# Changing a nanobody against a Halobacillus G39P-domain protein

The target is a replicative helicase inhibitor G39P N-terminal domain-containing protein from Halobacillus, possibly just one domain of it.

Target sequence: MKREEAIEVLETISELYPQKFDITERVANMLIPKLLEMDYRGVMAKLSDFAVRSPFPPTIGEIAVYQPEENHHLEQMKVWEAEAAEVSDEIRQRFMDKLRSLAEEKSDES

Starting nanobody, numbered sequentially along the chain: QVQLQESGGGLVQAGGSLRLSCAASGQTSSLSSMGWFRQAPGKEREFVALILFRIRTSYYADSVQGRFTISRDNAETTVYLQMNSLKPEDTAVYYCAARALGFSTEPEGFDYWGQGTQVTVSS

Predicted complex (target, then binder):
Amino acid sequence: MKREEAIEVLETISELYPQKFDITERVANMLIPKLLEMDYRGVMAKLSDFAVRSPFPPTIGEIAVYQPEENHHLEQMKVWEAEAAEVSDEIRQRFMDKLRSLAEEKSDES
Amino acid sequence: QVQLQESGGGLVQAGGSLRLSCAASGQTSSLSSMGWFRQAPGKEREFVALILFRIRTSYYADSVQGRFTISRDNAETTVYLQMNSLKPEDTAVYYCAARALGFSTEPEGFDYWGQGTQVTVSS
Repeated sequence: MKREEAIEVLETISELYPQKFDITERVANMLIPKLLEMDYRGVMAKLSDFAVRSPFPPTIGEIAVYQPEENHHLEQMKVWEAEAAEVSDEIRQRFMDKLRSLAEEKSDES
Repeated sequence: QVQLQESGGGLVQAGGSLRLSCAASGQTSSLSSMGWFRQAPGKEREFVALILFRIRTSYYADSVQGRFTISRDNAETTVYLQMNSLKPEDTAVYYCAARALGFSTEPEGFDYWGQGTQVTVSS
């Protein structure tokens, strides 16, 4: 994934788990290079699924997704890349809006 | 309600340095990030630098990478922009901005704005 996307993943975790994911600049700089090796769409999907099941933030290993192995259909890979280029920006925006709504609900339930 | 006040703008010669400050007041504990935008005459407001409070990460526009440094005072809700190796094209009104939630480099994504401070870099 891109550096901007890696920053977004970390910020998204901090939004999902307010006051429970407070990391230093040193730790963020250690995590970002690892996220660059991962697939943004896959990580965000895993993070979404994790967030509905756990009140505690994940480790990076728990949301890690790498690009598919080469033994997948090449046409399927090309389709996913095209969809990811257009749909991942849209999905990211919708995910941020949904997370914002969830954060507001948690505040009101106290 | 968050209020932002910029300071430190002025006139400087090319190759010089300048440090901008942005003091935040009000309900500042709700902020996720603060940053700097700039607007030159006849141009759109453009992203300069951002600091994220929860993950303590800085992000820069390509045009200022390596020359500008954003930082935060841990004891205060004050953000600084250290501008080194200034060029005439850095001449603009610099705006402090703050965001309550998420990550964005687009002006539309920011909830609070300062009034701006003029930076002029002479050749």

All structures and binding effects here come from computation, not measurement.

## Trial 1: F103E

The predicted effect of F103E is reduced target engagement. The parent's F103, in CDR3, lies against the target's helical I7, E8 and E11, while the variant cannot be placed reliably. Glutamate probably gives up the ring's packing and brings negative charge to an already acidic surface.

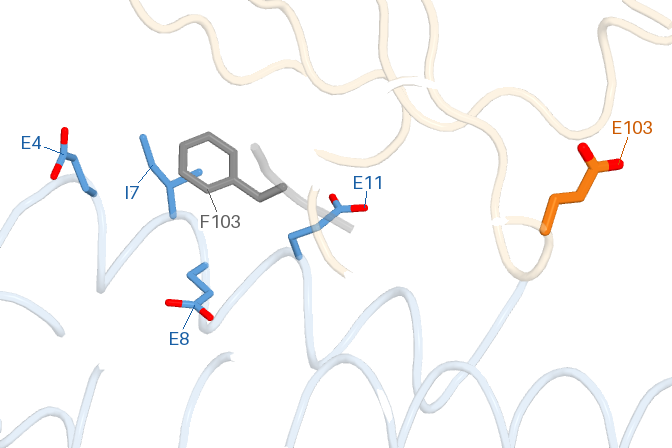
F103E overlaid on the parent's pose near target E4, I7, E8 and E11, with the old side chain gray, the new one orange and target residues blue. These views use one predicted model apiece and draw its polar contacts as dashes; the discussion ignores those that don't recur across predictions.

## Trial 2: Y59R and G102K

For Y59R with G102K, the predicted binding outlook is negative. The parent's Y59, in CDR2, hydrogen-bonds to target E4 and rests on E4 and I7, while the backbone of G102 bonds to target E15. Despite adding positive charge near glutamates, the variant has no trustworthy pose. Either change could be responsible.

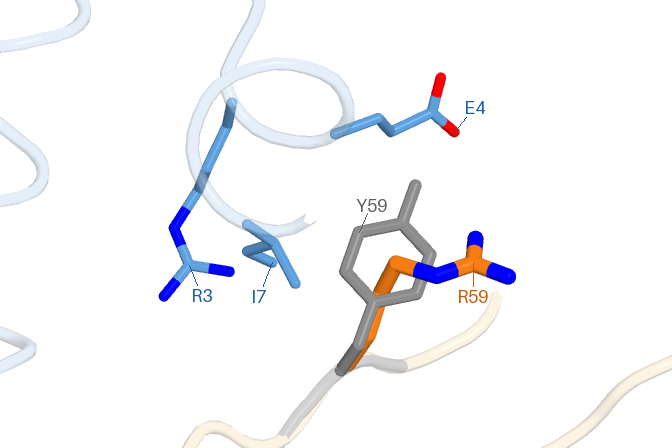
Y59R overlaid on the parent's pose near target R3, E4 and I7.

## Trial 3: T57A and Y59D

Owing to T57A and Y59D, the modelled complex weakens. Both original CDR2 residues touch target I7, and the variant's position is uncertain. The smaller side chains may leave I7 uncovered, and aspartate may repel target E4.

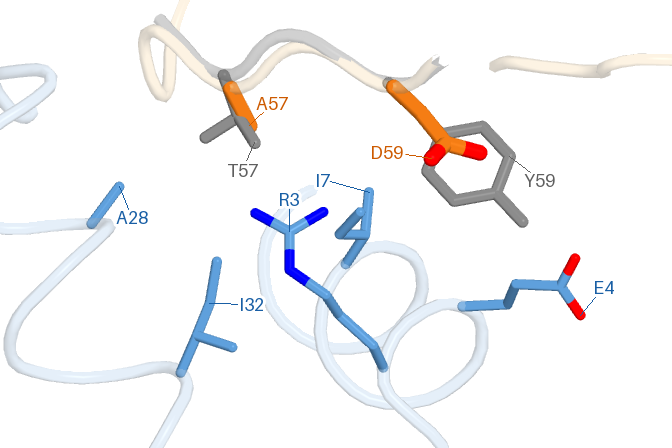
T57A and Y59D overlaid on the parent's pose near target R3, E4, I7, A28 and I32.

## Trial 4: R54H and L101W

Applied to the parent, R54H and L101W are predicted to disfavor binding. In CDR2, R54 forms a salt bridge with target E11, leans on S14 and pairs its backbone with that of I23. CDR3's L101 only grazes target E15. No dependable pose emerges. A short, mostly neutral histidine may replace arginine poorly, or tryptophan may crowd the site.

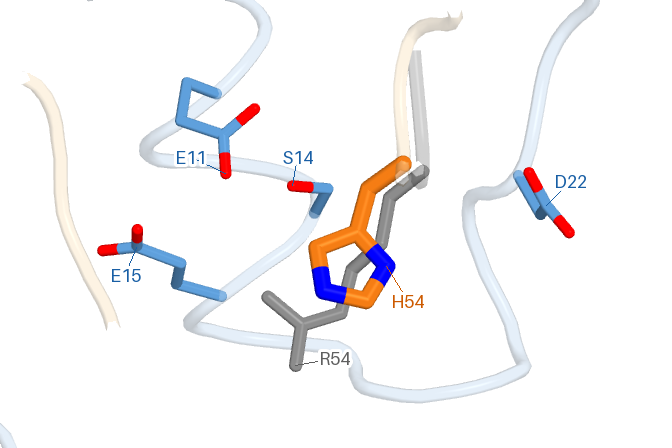
R54H near target E11, S14, E15 and D22.

## Trial 5: I55L and S58T

I55L with S58T gives a worse predicted binder. In CDR2, I55 nestles against target L10 and I23, whereas S58 hardly reaches target R3. Both changes are conservative, yet the variant does not settle convincingly. Altered side-chain branching may matter, but the pair cannot be separated.

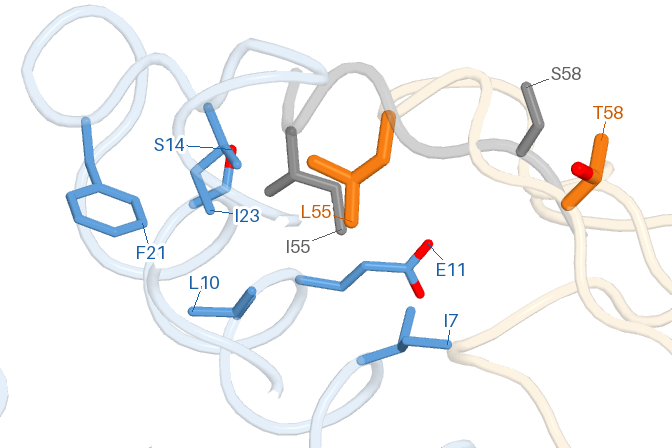
I55L and S58T near target I7, L10, E11, S14, F21 and I23.

## Trial 6: S58Q

S58Q is a predicted gain for binding. Where serine only brushed target R3, glutamine's backbone now hydrogen-bonds to it. Since the bond uses the main chain, the benefit may come from how the loop sits. This variant becomes the parent.

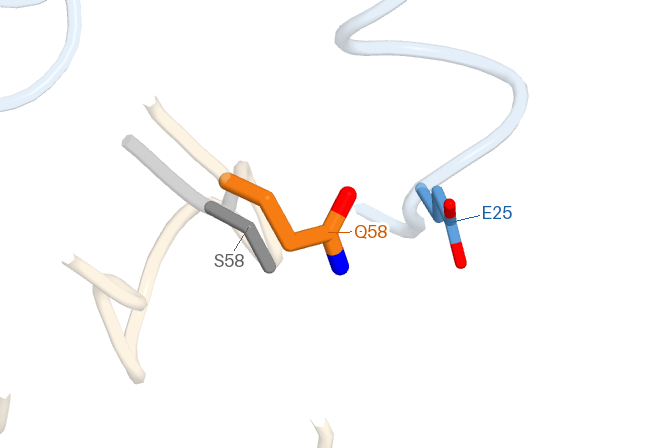
S58Q near target E25.

## Trial 7: R56S

With R56S, predicted target engagement is greatly reduced. The parent's R56, in CDR2, forms a salt bridge with target D22, bonds to the backbone of I23 and lies along T24 and E25. Serine cannot make the salt bridge, and the variant has no reliable pose, suggesting that this parent depends on the arginine.

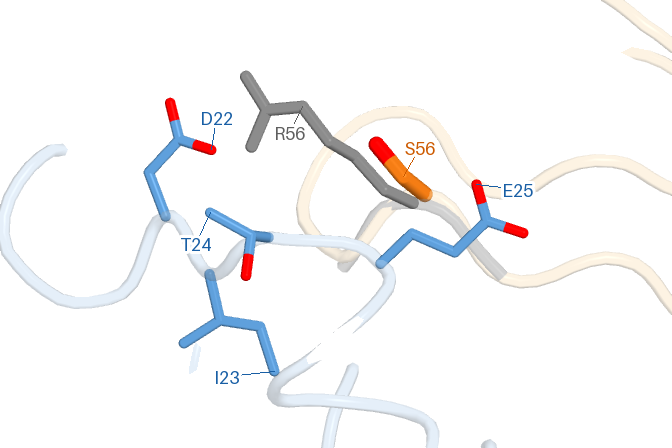
R56S overlaid on the parent's pose near target D22, I23, T24 and E25.

## Trial 8: F103W

The computed binding outlook for F103W is strongly negative. The parent's phenylalanine covers target E4, I7, E8 and E11, but the tryptophan variant cannot be positioned with confidence. Its larger double ring may fit this stretch of helix poorly.

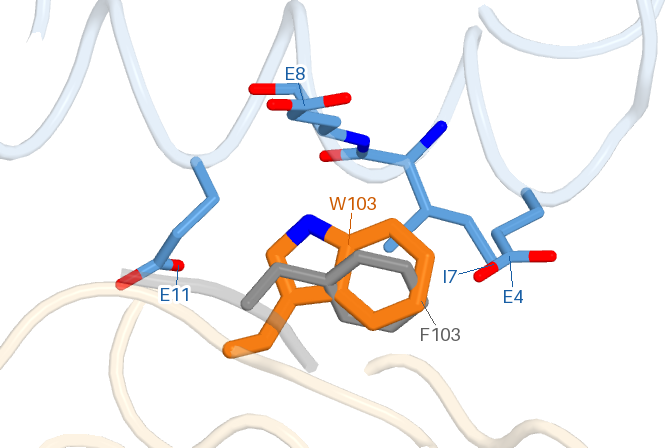
F103W overlaid on the parent's pose near target E4, I7, E8 and E11.

## Trial 9: G102H

Owing to G102H, the modelled complex weakens sharply. The parent's glycine offers a backbone hydrogen bond to target E15, and the variant's placement is unresolved. A side chain here may crowd the helix or restrict CDR3, which would also fit the earlier result with G102K.

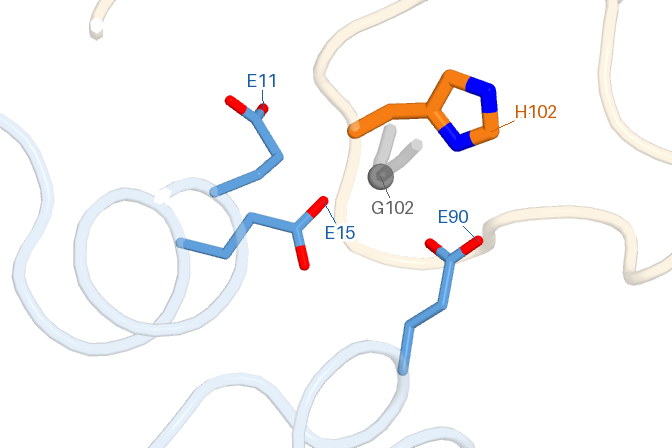
G102H near target E11, E15 and E90.

## Trial 10: T57V and Y59H

Applied to the parent, T57V and Y59H strongly favor predicted binding. Valine replaces threonine's hydroxyl with a methyl group, keeping target I7 and adding I32, both nonpolar partners. Y59 in this parent only rests on target E4 and I7; histidine keeps that packing and hydrogen-bonds to R3 and E4. R54 loses its backbone bond to target I23. Neither change can take sole credit, and both pass into the new parent.

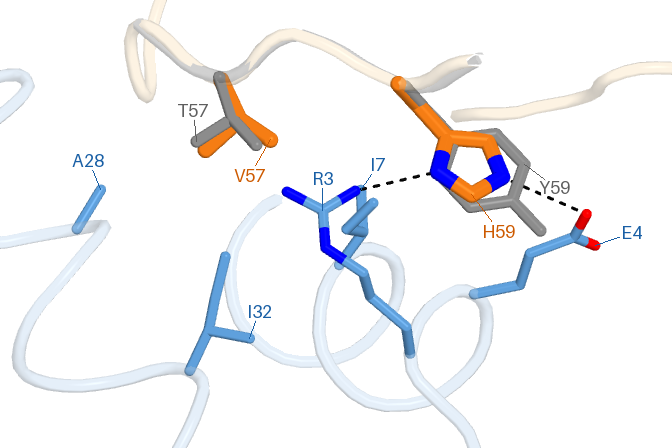
T57V and Y59H near target R3, E4, I7, A28 and I32.

## Trial 11: F103M

F103M makes a worse predicted binder. Methionine retains target E4, I7 and E11 but misses E8. The binder's R56 loses its hold on target I23 and T24, and H59 its bond to E4. New contacts of L52, R54 and H59 with target I7, E15 and R3, respectively, apparently do not compensate. A flexible chain may brace the interface less well than a flat ring.

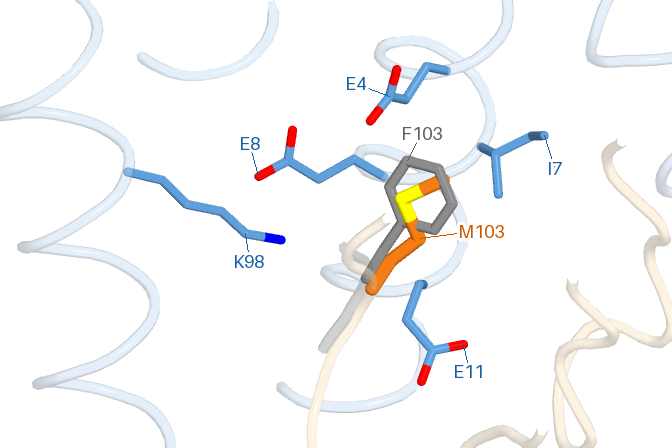
F103M near target E4, I7, E8, E11 and K98, with the parent overlaid on the new pose.

## Trial 12: L52P and L101T

L52P with L101T is a large predicted loss for binding. In CDR2, proline settles on target E11, which leucine only skimmed, but T101 loses leucine's packing on target E15. The bonds from G102 to target E15 and from R56 to target I23 disappear. R54 switches its salt bridge from target E11 to E15, and V57 gains target A28. Either change may have displaced the loops.

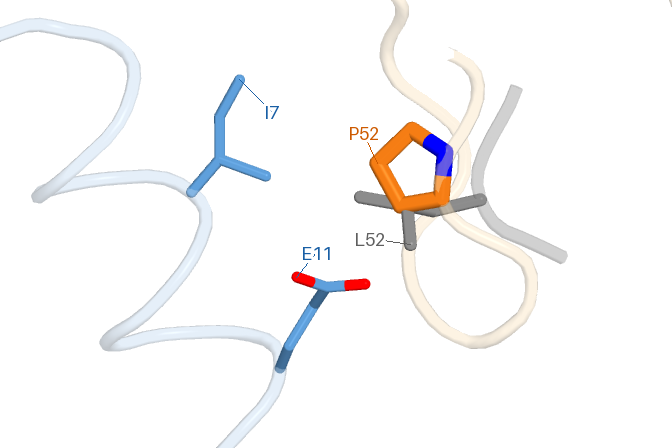
L52P near target I7 and E11.

## Trial 13: R56S

On the present parent, R56S improves predicted target engagement. Serine gives up the salt bridge with target D22 but keeps the bond to I23's backbone and the packing on T24 and E25. R54 also regains its backbone pairing with target I23. The same change fared badly in trial 7, so V57 and H59 may now anchor the binder enough to spare the arginine. S56 is carried forward.

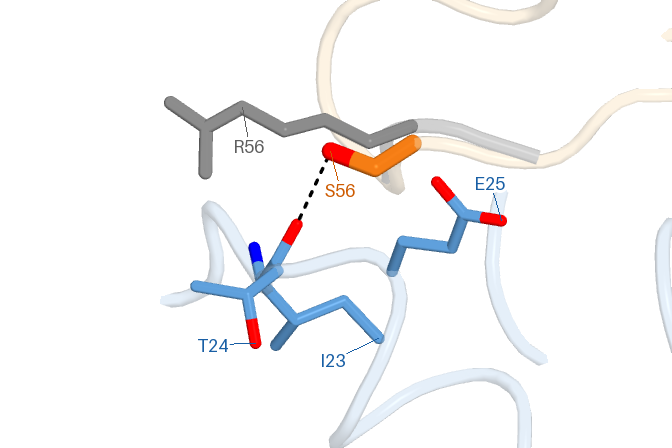
R56S near target I23, T24 and E25, with the parent overlaid on the new pose.

## Trial 14: I55L and F103I

For I55L with F103I, the predicted binding outlook is strongly negative. Leucine touches the same target residues as I55, namely L10, E11 and I23, but I103 keeps only I7 and E8, losing E4 and E11. Both R54 and S56 lose their bonds to target I23, and S56 leaves T24. Reduced helix coverage and a shifted CDR2 could each contribute.

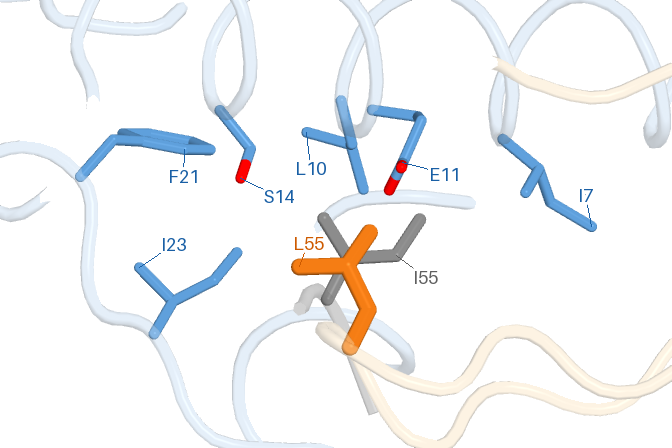
I55L near target I7, L10, E11, S14, F21 and I23.

## Trial 15: T105V

With T105V, the modelled complex stays about as stable as before. This CDR3 position goes from a glancing touch on target E4 to packing against it. A nonpolar contact with a charged side chain seems to add little, and the parent keeps threonine.

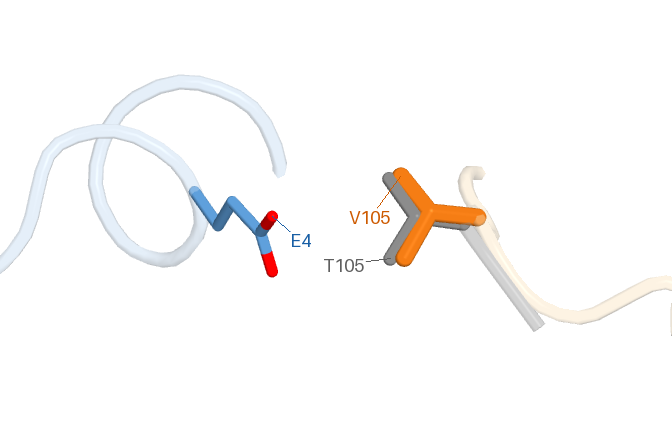
T105V near target E4.

## Trial 16: R54K and S56T

Applied to the parent, R54K and S56T are expected to disfavor binding. Lysine preserves the backbone pairing with target I23 but lacks arginine's hydrogen bond to S14. Threonine reproduces serine's contacts with target I23, T24 and E25. The missing bond is a plausible cause, though neither change is tested alone.

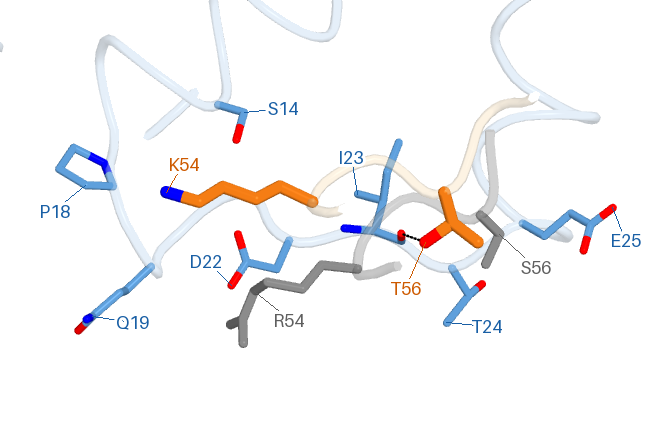
R54K and S56T near target S14, P18, Q19, D22, I23, T24 and E25.

## Trial 17: S32P and F103Y

S32P with F103Y yields a much worse predicted binder. In CDR1, proline remains as marginal to target E11 as serine was. Tyrosine covers target E4, I7, E8 and E11 just as phenylalanine does, and R54 adds a salt bridge with target E15. These contacts do not explain the drop.

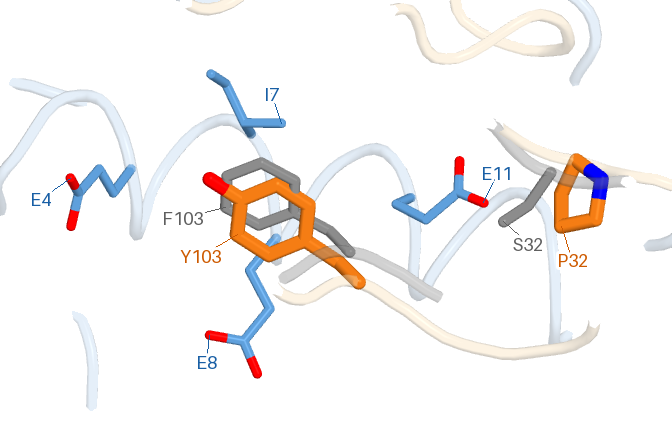
S32P and F103Y, with target E4, I7, E8 and E11 drawn.

## Trial 18: Q58P

Q58P is a predicted loss for binding. Proline keeps the backbone bond to target R3 and R54 gains packing on target S14, but the binder's H59 loses its own bond to R3. Proline's rigid ring may shift that neighbor.

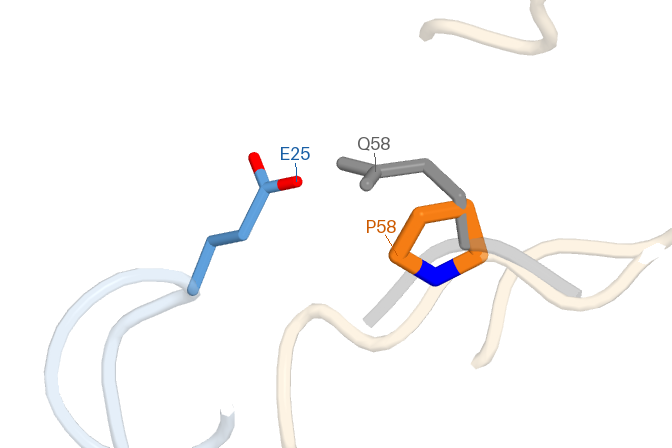
Q58P near target E25.

## The best design

The best design comes from trial 13 and carries R56S, T57V, S58Q and Y59H, all in CDR2. It has a confidently modelled interface and is predicted to bind far better than the starting nanobody.

Final sequence: QVQLQESGGGLVQAGGSLRLSCAASGQTSSLSSMGWFRQAPGKEREFVALILFRISVQHYADSVQGRFTISRDNAETTVYLQMNSLKPEDTAVYYCAARALGFSTEPEGFDYWGQGTQVTVSS

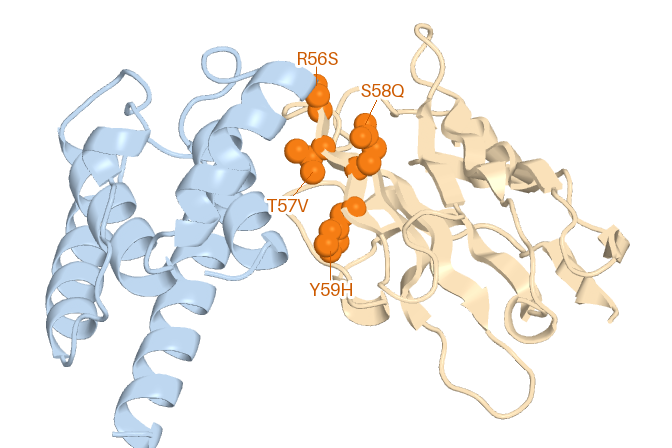
The whole final complex, with the target pale blue, the binder pale orange and side chains that differ from the start as orange spheres.

## What this target wants

The predictions favor a binder that covers the target helix from R3 to E15 and hydrogen-bonds to the loop backbone at I23. Although the helix is acidic, nonpolar packing is central: the binder's F103 spans target E4, I7, E8 and E11, I55 meets L10 and I23, and V57 joins I7 to I32.

Around that core, the models favor arginine at binder position 54 for target S14 and I23, glutamine at 58 with its backbone bonded to R3, and histidine at 59 for R3 and E4. Glycine at 102 bonds to target E15 through its backbone. Serine is preferred at 56, but only with V57 and H59 in place.

The predictions argue against replacing F103, adding bulk at 102 or putting proline at 58. Designs with charged residues at 59, leucine at 55, substitutes for R54, or proline at 32 or 52 also fare worse, though each includes a second change. Salt bridges alone are a poor guide: the best design has none, and every variant in which R54 gains one with target E15 is predicted to bind less well than its parent.